The starting design was a 76-residue helical minibinder that sat with its first and fourth helices against a DUF306 domain-containing protein from Chloroflexus. All structures and outcomes came from computing and comparing modelled interfaces, and none was measured.

Target sequence, possibly one domain of the protein: MLLLVMFLVACTNRSIPTTDLTNRQWQLIELEGQPPLPSEQALSMAFDNTGRISGFAGCNSFSGSYRVEGTTISISDVVTTLMACADDAVTTQEMMFHQALQAVTQYELNAGTLTLRDEHGVVRLRFQAF

Starting binder sequence: MSLRELLVDALARLFPEFEEEIREAEEGGAEALERVLERARRYYREQGENSGQFRMFDFYSRRVVRILRKLEREAQ

Predicted complex (target, then binder):
């Protein structure tokens, strides 16, 4: 009588789960390779679990759609509030933020840091979880 | 990079259907840029007058022109 007791330990491939993306608020720490202008309210973004983004671009709030597949991300259908900004530098930064956001195609999550890259691998935006 | 250069670069990249025309218009100042943006506004309006893209274009293009005209006056 052969008693074979085999415990198979399956190695599971664990990808970065989307829950880490969606369970957090993301504070911008880098825009086009430079820190954002000092402000009382941080530029920010959040991803919900229904495919929506929302955030603050320094002057106006925004919302839009996102989709992720593996390490790719696409952002579309962005709408903003349309308030006059406090000064020209804030207006410029807000435009740069939206341009960078529109250009991203890749995302990477590392220890509470979200890095967004364009199709050439250039970091366009970097956020810290808060 | 000057404020003028940053604004034109940001506008051009944000609205890529007119990127080259926007960049070329920089040399002609706010007046030349306004002519390009009038054509671009018609294009984006035809994509959807209530679309987020048209609303963003209309809002930021007007701000850029206003800022550029201000800088031109101050340089004089």
């Amino acid at each position: 009588m052969l008693l074979l007791v085999m415990f198979l330990v399956a190695c599971t491939n664990r990808s970065i789960p989307t829950t880490d993306l969606t369970n957090r608020q993301w504070q911008l720490i880098e825009l086009e390779g430079q820190p954002p202008l000092p402000s009382e309210q941080a530029l920010s973004m959040a991803f919900d679990n229904t495919g929506r983004i929302s955030g603050f671009a320094g002057c106006n709030s925004f919302s839009g759609s996102y989709r992720v597949e593996g390490t790719t991300i696409s952002i579309s259908d962005v709408v903003t509030t349309l308030m006059a900004c406090a000064d020209d530098a804030v207006t410029t930064q807000e435009m740069m933020f939206h341009q960078a956001l529109q250009a991203v195609t890749q995302y990477e999550l590392n220890a509470g840091t979200l890095t967004l890259r364009d199709e050439h691998g250039v970091v366009r935006l970097r956020f810290q979880a808060f | 990079m000057s404020l003028r250069e940053l604004l034109v670069d940001a506008l051009a990249r944000l609205f890529p259907e007119f990127e080259e025309e926007i960049r070329e218009a920089e040399e002609g100042g706010a007046e030349a840029l306004e002519r390009v943006l009038e054509r671009a506004r018609r294009y984006y309006r035809e994509q959807g007058e209530n679309s987020g893209q048209f609303r963003m274009f209309d809002f930021y293009s007007r701000r850029v022109v206003r800022i550029l005209r201000k800088l031109e006056r101050e340089a004089q």

On binder helix 1, Leu3 and Leu7 lay against target Thr92, Ala10 and Leu11 against target Met95, and Arg13 and Leu14 against target Gln99. From helix 4, Tyr60 and Val64 also met target Met95, while Met56 and Phe59 reached a target loop that includes Val78, Leu82 and Met83. Farther along that helix, Ile67 and Lys70 contacted target Asp88. Each later design was made from the best one up to that point, called the parent sequence.

## Design 1: p.Arg55Ile and p.Tyr60Asn

The design carrying p.Arg55Ile and p.Tyr60Asn was predicted to come out far behind the parent sequence. On helix 4, Arg55 had only grazed target Leu82, whereas Tyr60 had lain against target Glu94 and Met95 and hydrogen-bonded to the glutamate. The variant could not be placed reliably on the target. Loss of the aromatic ring seemed the likelier cause, although the two mutations were not separated.

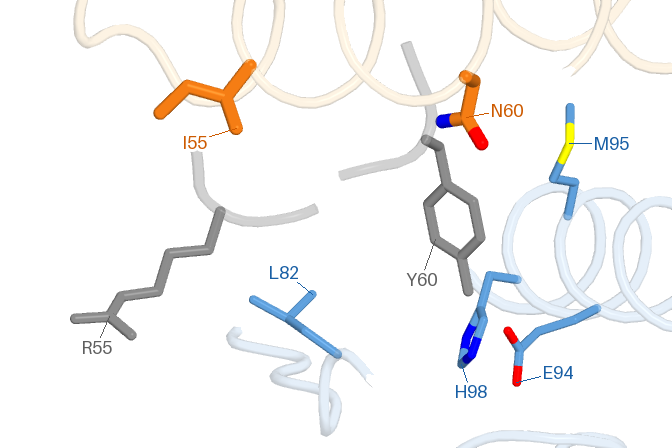
Binder p.Tyr60Asn and p.Arg55Ile, with old side chains in gray, new ones in orange, and target Leu82, Glu94, Met95 and His98 in blue. Only one of the repeated predictions is pictured each time, with dashes for its possible hydrogen bonds; the discussion ignores those that don't recur across predictions.

## Design 2: p.Leu6Phe

With p.Leu6Phe, predicted binding suffered. Leu6, on helix 1, had made only glancing contact with target Thr92, and no dependable binding arrangement emerged for the variant. A rigid ring may have been too bulky here, but there were no new contacts to confirm this.

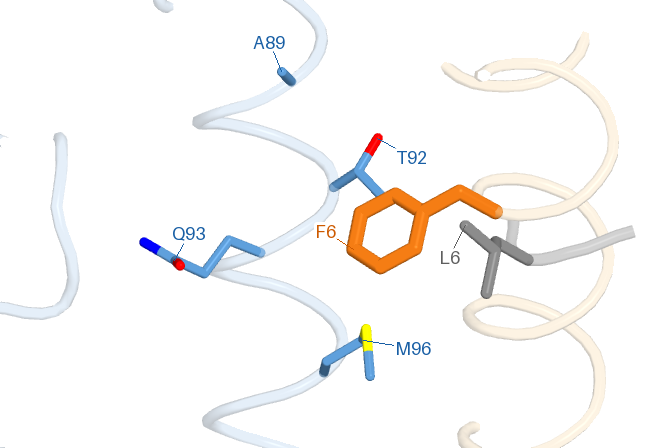
Binder p.Leu6Phe with target Ala89, Thr92, Gln93 and Met96.

## Design 3: p.Leu14Tyr and p.Tyr60Arg

Modelled affinity for p.Leu14Tyr with p.Tyr60Arg was severely compromised. Binder Leu14 had rested on target His98 and Gln99, and binder Tyr60 on target Glu94 and Met95; the variant's position was uncertain. Enlarging the leucine or exchanging the ring for a flexible, charged chain could each have disturbed packing along this target helix.

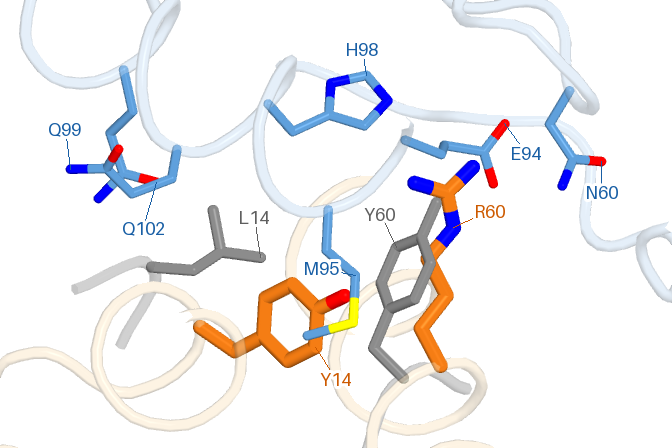
Binder p.Tyr60Arg and p.Leu14Tyr, laid onto the earlier design's pose, with target Glu94, Met95, His98 and Gln99.

## Design 4: p.Leu3Gln

Computed binding went up with p.Leu3Gln, and this design became the parent sequence. Leu3, near the start of helix 1, had leaned on target Thr92, while the glutamine only brushed target Asp88. Binder Ile67 also gained contact with target Thr91. A polar side chain may have suited this edge of the interface better, or allowed helix 4 to settle closer.

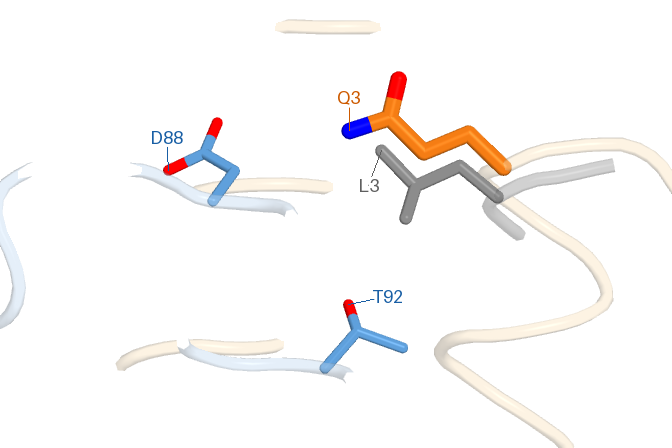
Binder p.Leu3Gln with target Asp88 and Thr92.

## Design 5: p.Leu7Met and p.Glu31Asp

Together, p.Leu7Met and p.Glu31Asp were expected to finish far ahead of the parent sequence, and both were carried forward. Binder Met7 lay against target Thr92 as the leucine had, and position 31, on helix 3, had no lasting target contact in either form. Elsewhere, binder Arg13 gained a hydrogen bond to target Gln99, and binder Tyr60 reached target Thr91. The flexible, unbranched methionine may have let both interface helices seat better, but an indirect contribution from binder Asp31 could not be excluded.

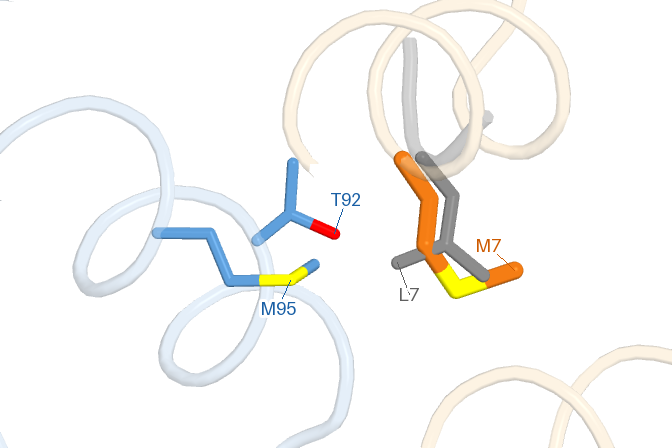
Binder p.Leu7Met with target Thr92 and Met95.

## Design 6: p.Gln3Glu

In the case of p.Gln3Glu, predicted binding was essentially unaffected, and the parent sequence was retained. Binder Gln3 had lightly touched target Asp88 and Ala89, whereas the glutamate made no persistent contact. This suggested that the earlier gain owed more to replacing leucine with a polar residue than to any particular glutamine interaction.

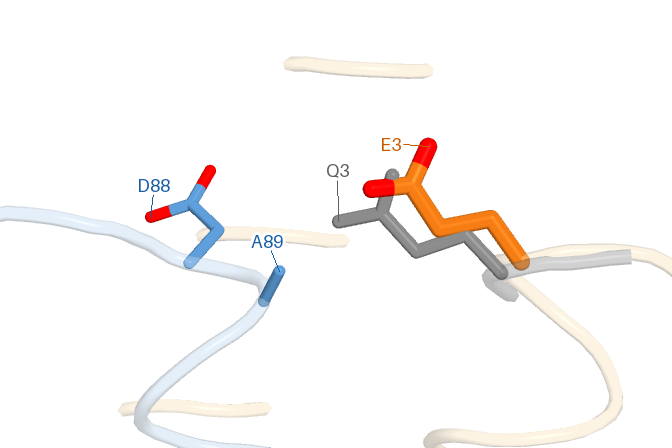
Binder p.Gln3Glu with target Asp88 and Ala89.

## Design 7: p.Met7Ile and p.Lys70Phe

Predicted affinity for p.Met7Ile with p.Lys70Phe was compromised. Binder position 7 shifted its contact from target Thr92 to Met95. On helix 4, the salt bridge from Lys70 to target Asp88 disappeared, and the phenylalanine found no stable partner. The stiffer, β-branched isoleucine, the lost charge pair or both could have been responsible.

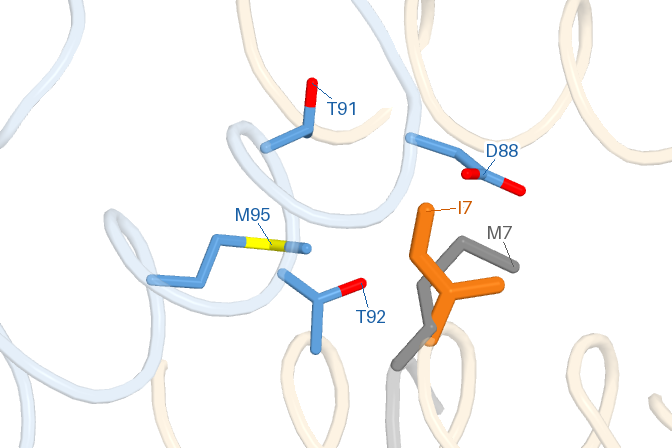
Binder p.Met7Ile with target Asp88, Thr91, Thr92 and Met95.

## Design 8: p.Gln53Arg

Modelled binding stayed about where it was with p.Gln53Arg, which was not adopted. Gln53, on helix 4, had not engaged the target consistently, while the longer arginine hydrogen-bonded to target Gln102. However, binder Arg13 lost its hydrogen bond to target Gln99, and binder Met56 left target Thr80. The gain and the losses may have cancelled.

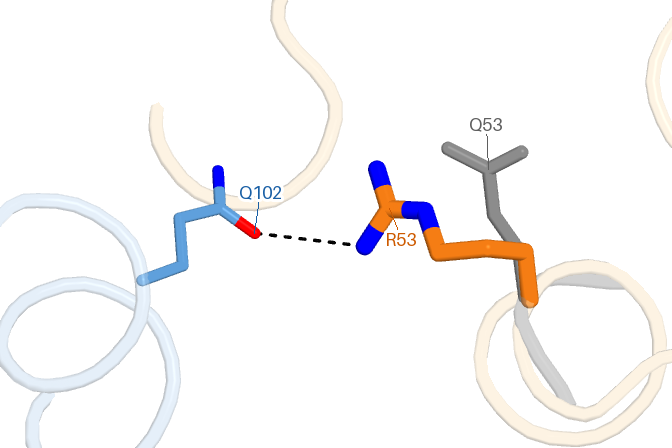
Binder p.Gln53Arg with target Gln102.

## Design 9: p.Arg63Gln

The p.Arg63Gln design was predicted to come out ahead of the parent sequence, and replaced it. Arg63, on helix 4, had hydrogen-bonded to the backbone of target Cys85, whereas the glutamine merely skimmed target Ala84 and Thr91. These contacts did not explain the improvement. One possibility was that a smaller, neutral side chain was easier to accommodate beside the target loop.

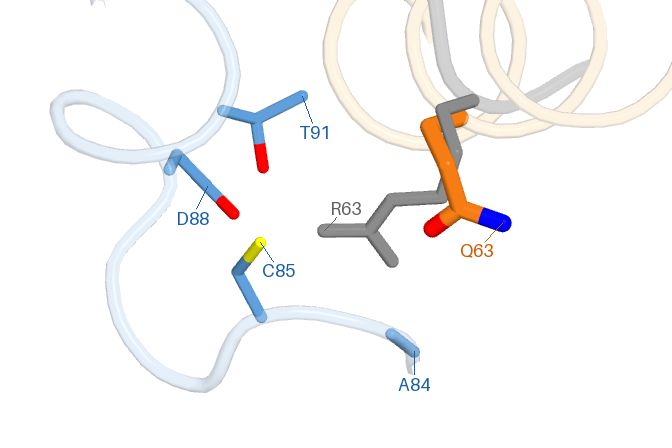
Binder p.Arg63Gln with target Ala84, Cys85, Asp88 and Thr91.

## Design 10: p.Arg13Asn

With p.Arg13Asn, computed binding suffered. In the parent sequence, Arg13 on helix 1 formed a salt bridge with target Glu32 and a hydrogen bond to target Gln99, despite lying near the like charge of target Arg124. The short, neutral asparagine still touched Gln99 but made neither bond. A new hydrogen bond from binder Gln3 to the target Asp88 backbone, and contact between binder Ala10 and target Met96, apparently did not compensate.

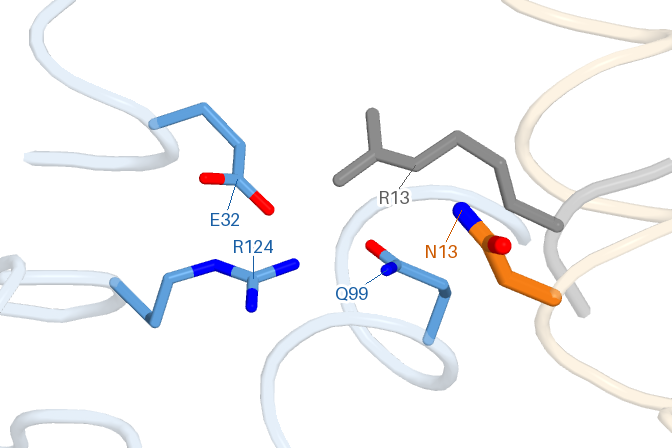
Binder p.Arg13Asn with target Glu32, Gln99 and Arg124.

## Design 11: p.Leu14Lys

Expected affinity for p.Leu14Lys was greatly reduced. Binder Leu14 had nestled among target Met95, His98 and Gln99, while the lysine hydrogen-bonded to target Gln102 instead. Binder Leu11 also lost target Met95, and binder Arg13 lost its salt bridge and hydrogen bond, although binder Gln3 and Met56 picked up target Thr92 and Val79, respectively. A charge at this packed position probably shifted helix 1.

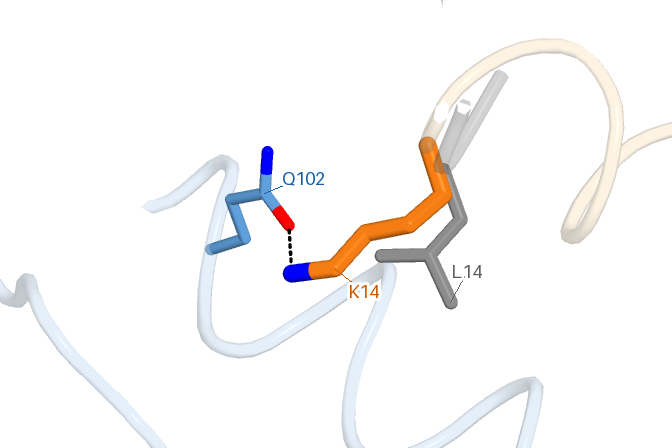
Binder p.Leu14Lys with target Gln102, the old binder laid onto the new pose.

## Design 12: p.Val64Phe

Predicted binding went down sharply with p.Val64Phe. Both side chains reached target Met95 from helix 4, but with phenylalanine, binder Leu14 lost target His98 and binder Arg13 lost its bonds to target Glu32 and Gln99. Binder Gln53 gained a hydrogen bond to target Gln102. The larger ring may have acted as a wedge, keeping its own contact while displacing helix 1.

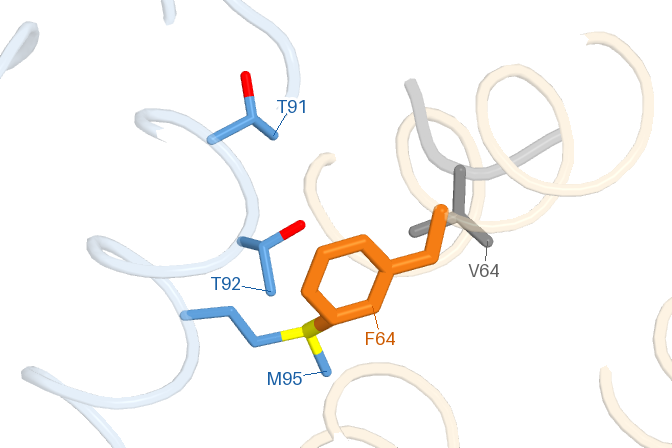
Binder p.Val64Phe with target Thr91, Thr92 and Met95.

## Design 13: p.Gln63Asn

The p.Gln63Asn design was expected to trail the parent sequence. Binder Gln63 had made light contact with target Ala84 and Thr91, and asparagine, one methylene shorter, kept only the latter. The amide's reach toward the loop may have mattered, though so small a contact change was weak evidence.

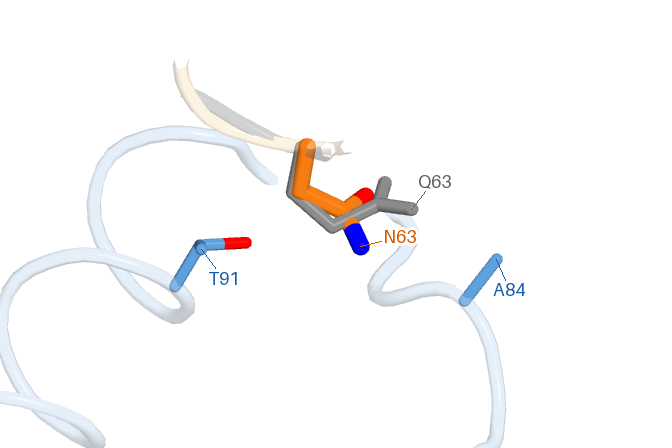
Binder p.Gln63Asn with target Ala84 and Thr91.

## Design 14: p.Tyr60Ser

In the case of p.Tyr60Ser, modelled binding suffered heavily. Binder Tyr60 had spanned target Thr91, Glu94 and Met95 and hydrogen-bonded to Glu94, whereas serine scarcely reached Met95. Binder Leu14 also lost that methionine, and binder Arg13 lost its polar bonds. New contacts from binder Ala10 to target Met96 and from binder Gln63 to target Thr91 did not offset this. The single mutation isolated the importance of the tyrosine, whose ring probably both filled the interface and held the hydroxyl within reach of the glutamate.

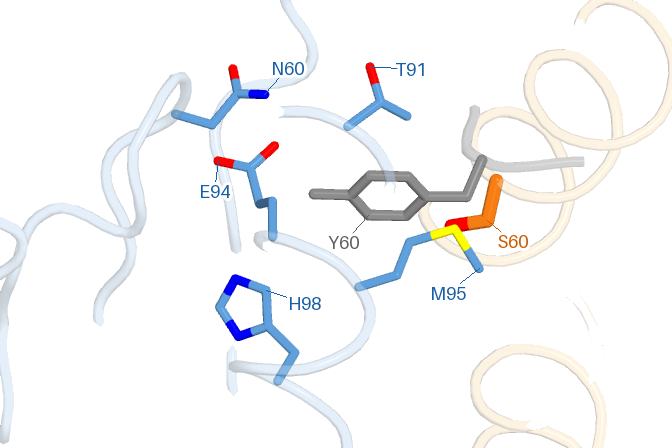
Binder p.Tyr60Ser with target Asn60, Thr91, Glu94, Met95 and His98.

## Design 15: p.Tyr60Leu and p.Ile67Lys

Computed affinity for p.Tyr60Leu with p.Ile67Lys was severely compromised, and no trustworthy placement was obtained. Leucine kept binder position 60 hydrophobic but could not hydrogen-bond to target Glu94. Binder Ile67 had rested against target Asp88 and Thr91, so lysine offered a complementary charge at the expense of a compact nonpolar side chain. The contributions of the two mutations remained unresolved.

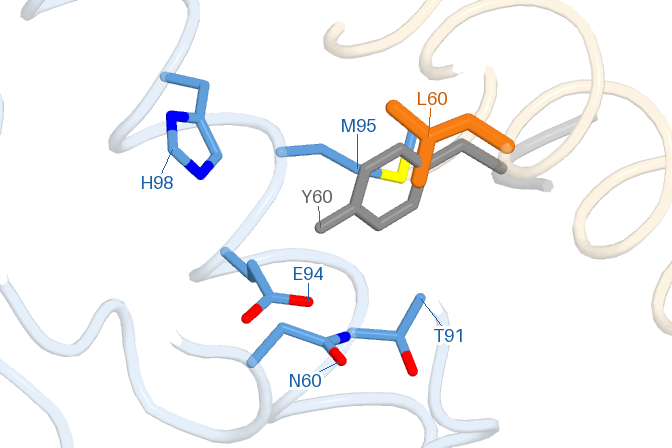
Binder p.Tyr60Leu with target Thr91, Glu94, Met95 and His98.

## Design 16: p.Arg55Tyr and p.Phe59Lys

Predicted binding fell with p.Arg55Tyr and p.Phe59Lys. Binder position 55 only grazed target Leu82 before and after. Binder Phe59 had covered target Leu82, Met83 and Ala84; the lysine kept Leu82 and hydrogen-bonded to target Thr80 and the Thr81 backbone. Binder Tyr60 lost target Thr91, and binder Lys70 lost its salt bridge to target Asp88, which binder Met7 now touched. The nonpolar stretch of loop plausibly preferred an aromatic ring, although neither mutation was examined alone.

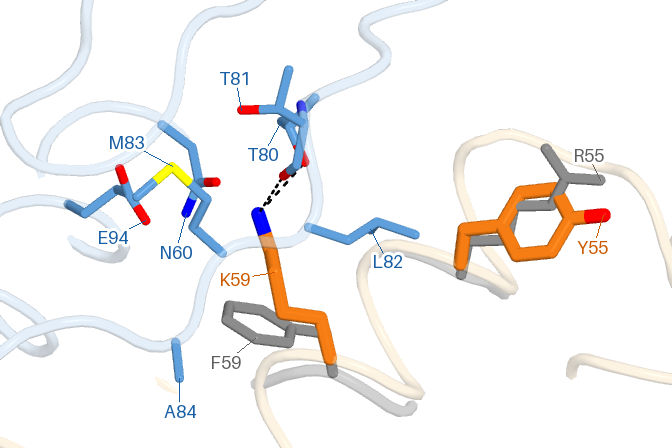
Binder p.Phe59Lys and p.Arg55Tyr with target Thr80, Thr81, Leu82, Met83 and Ala84.

## Design 17: p.Arg66Ala

The p.Arg66Ala design was predicted to finish roughly level with the parent sequence, and was not kept. Arg66, on helix 4, had formed a salt bridge with target Asp88, and alanine had no regular contact. That bridge appeared dispensable, perhaps because binder Lys70 paired with the same aspartate.

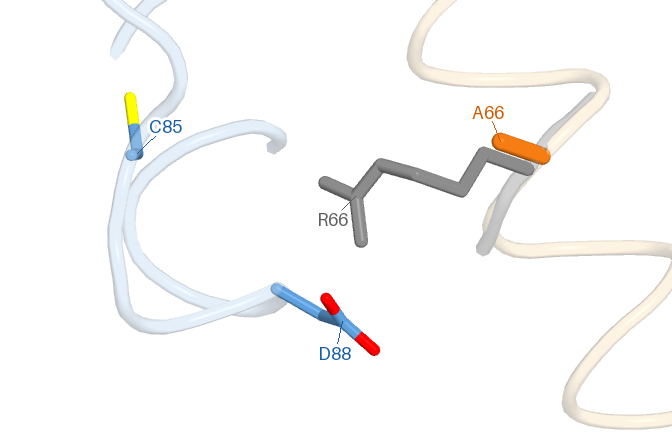
Binder p.Arg66Ala with target Cys85 and Asp88.

## Design 18: p.Arg55Tyr and p.Lys70Ala

With p.Arg55Tyr and p.Lys70Ala, computed binding suffered greatly. Binder position 55 again stayed at the fringe of target Leu82, while alanine at position 70 removed the salt bridge to target Asp88. Binder Arg13 also lost its bonds to target Glu32 and Gln99, although binder Met7 and Ala10 gained target Met95 and Met96, respectively. Designs 7 and 16 had lost the Lys70 bridge too, which suggested that it mattered, but each of these designs carried two mutations.

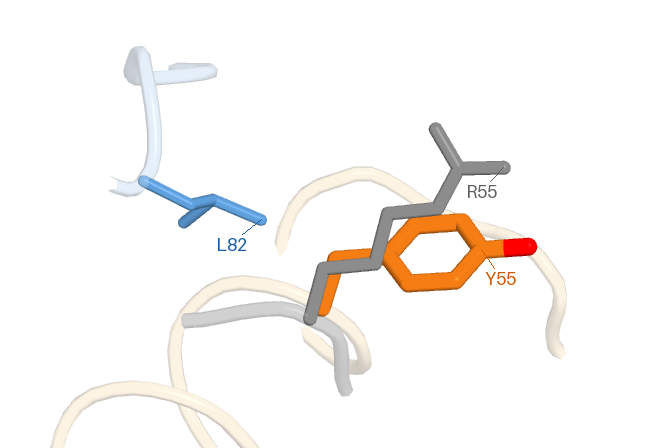
Binder p.Arg55Tyr with target Leu82.

## The final design and the target's preferences

Design 9 was the best overall. It carried p.Leu3Gln, p.Leu7Met, p.Glu31Asp and p.Arg63Gln, had a confidently modelled interface, and was predicted to bind far better than the starting design.

Final binder sequence: MSQRELMVDALARLFPEFEEEIREAEEGGADALERVLERARRYYREQGENSGQFRMFDFYSRQVVRILRKLEREAQ

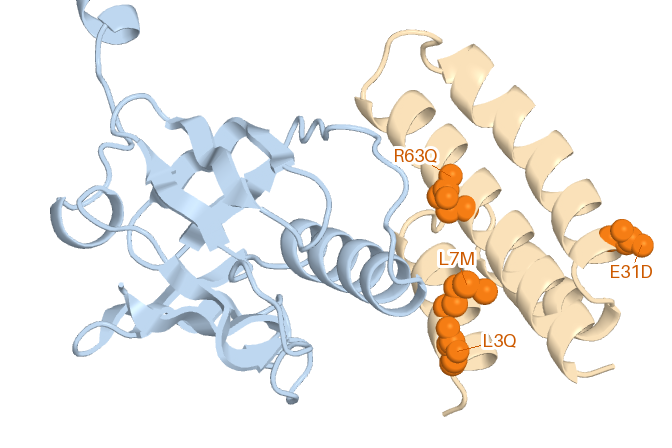
The whole final complex, with the target in pale blue, the binder in pale orange and the side chains that differ from the start as orange spheres.

The predictions favored a closely fitted nonpolar cluster around target Met95, formed by binder Ala10, Leu11, Leu14, Tyr60 and Val64. Single mutations gave the strongest support to a hydrophobic residue at 14, a small one at 64, and tyrosine at 60, which also bonded to target Glu94. Beside this cluster, they supported a long, positive side chain at binder position 13, reaching target Glu32 and Gln99. Paired mutations pointed less firmly to an aromatic residue at binder position 59 over the target loop, and to lysine at 70 opposite target Asp88.

At the binder's margins, the predictions favored a polar residue at 3, glutamine over arginine or asparagine at 63, and Met7 together with Asp31. They argued against placing a charge at 14, adding an aromatic ring at 6 or 64, shortening the side chain at 13 or removing the tyrosine at 60. New hydrogen bonds brought no predicted benefit when they came at the cost of existing packing.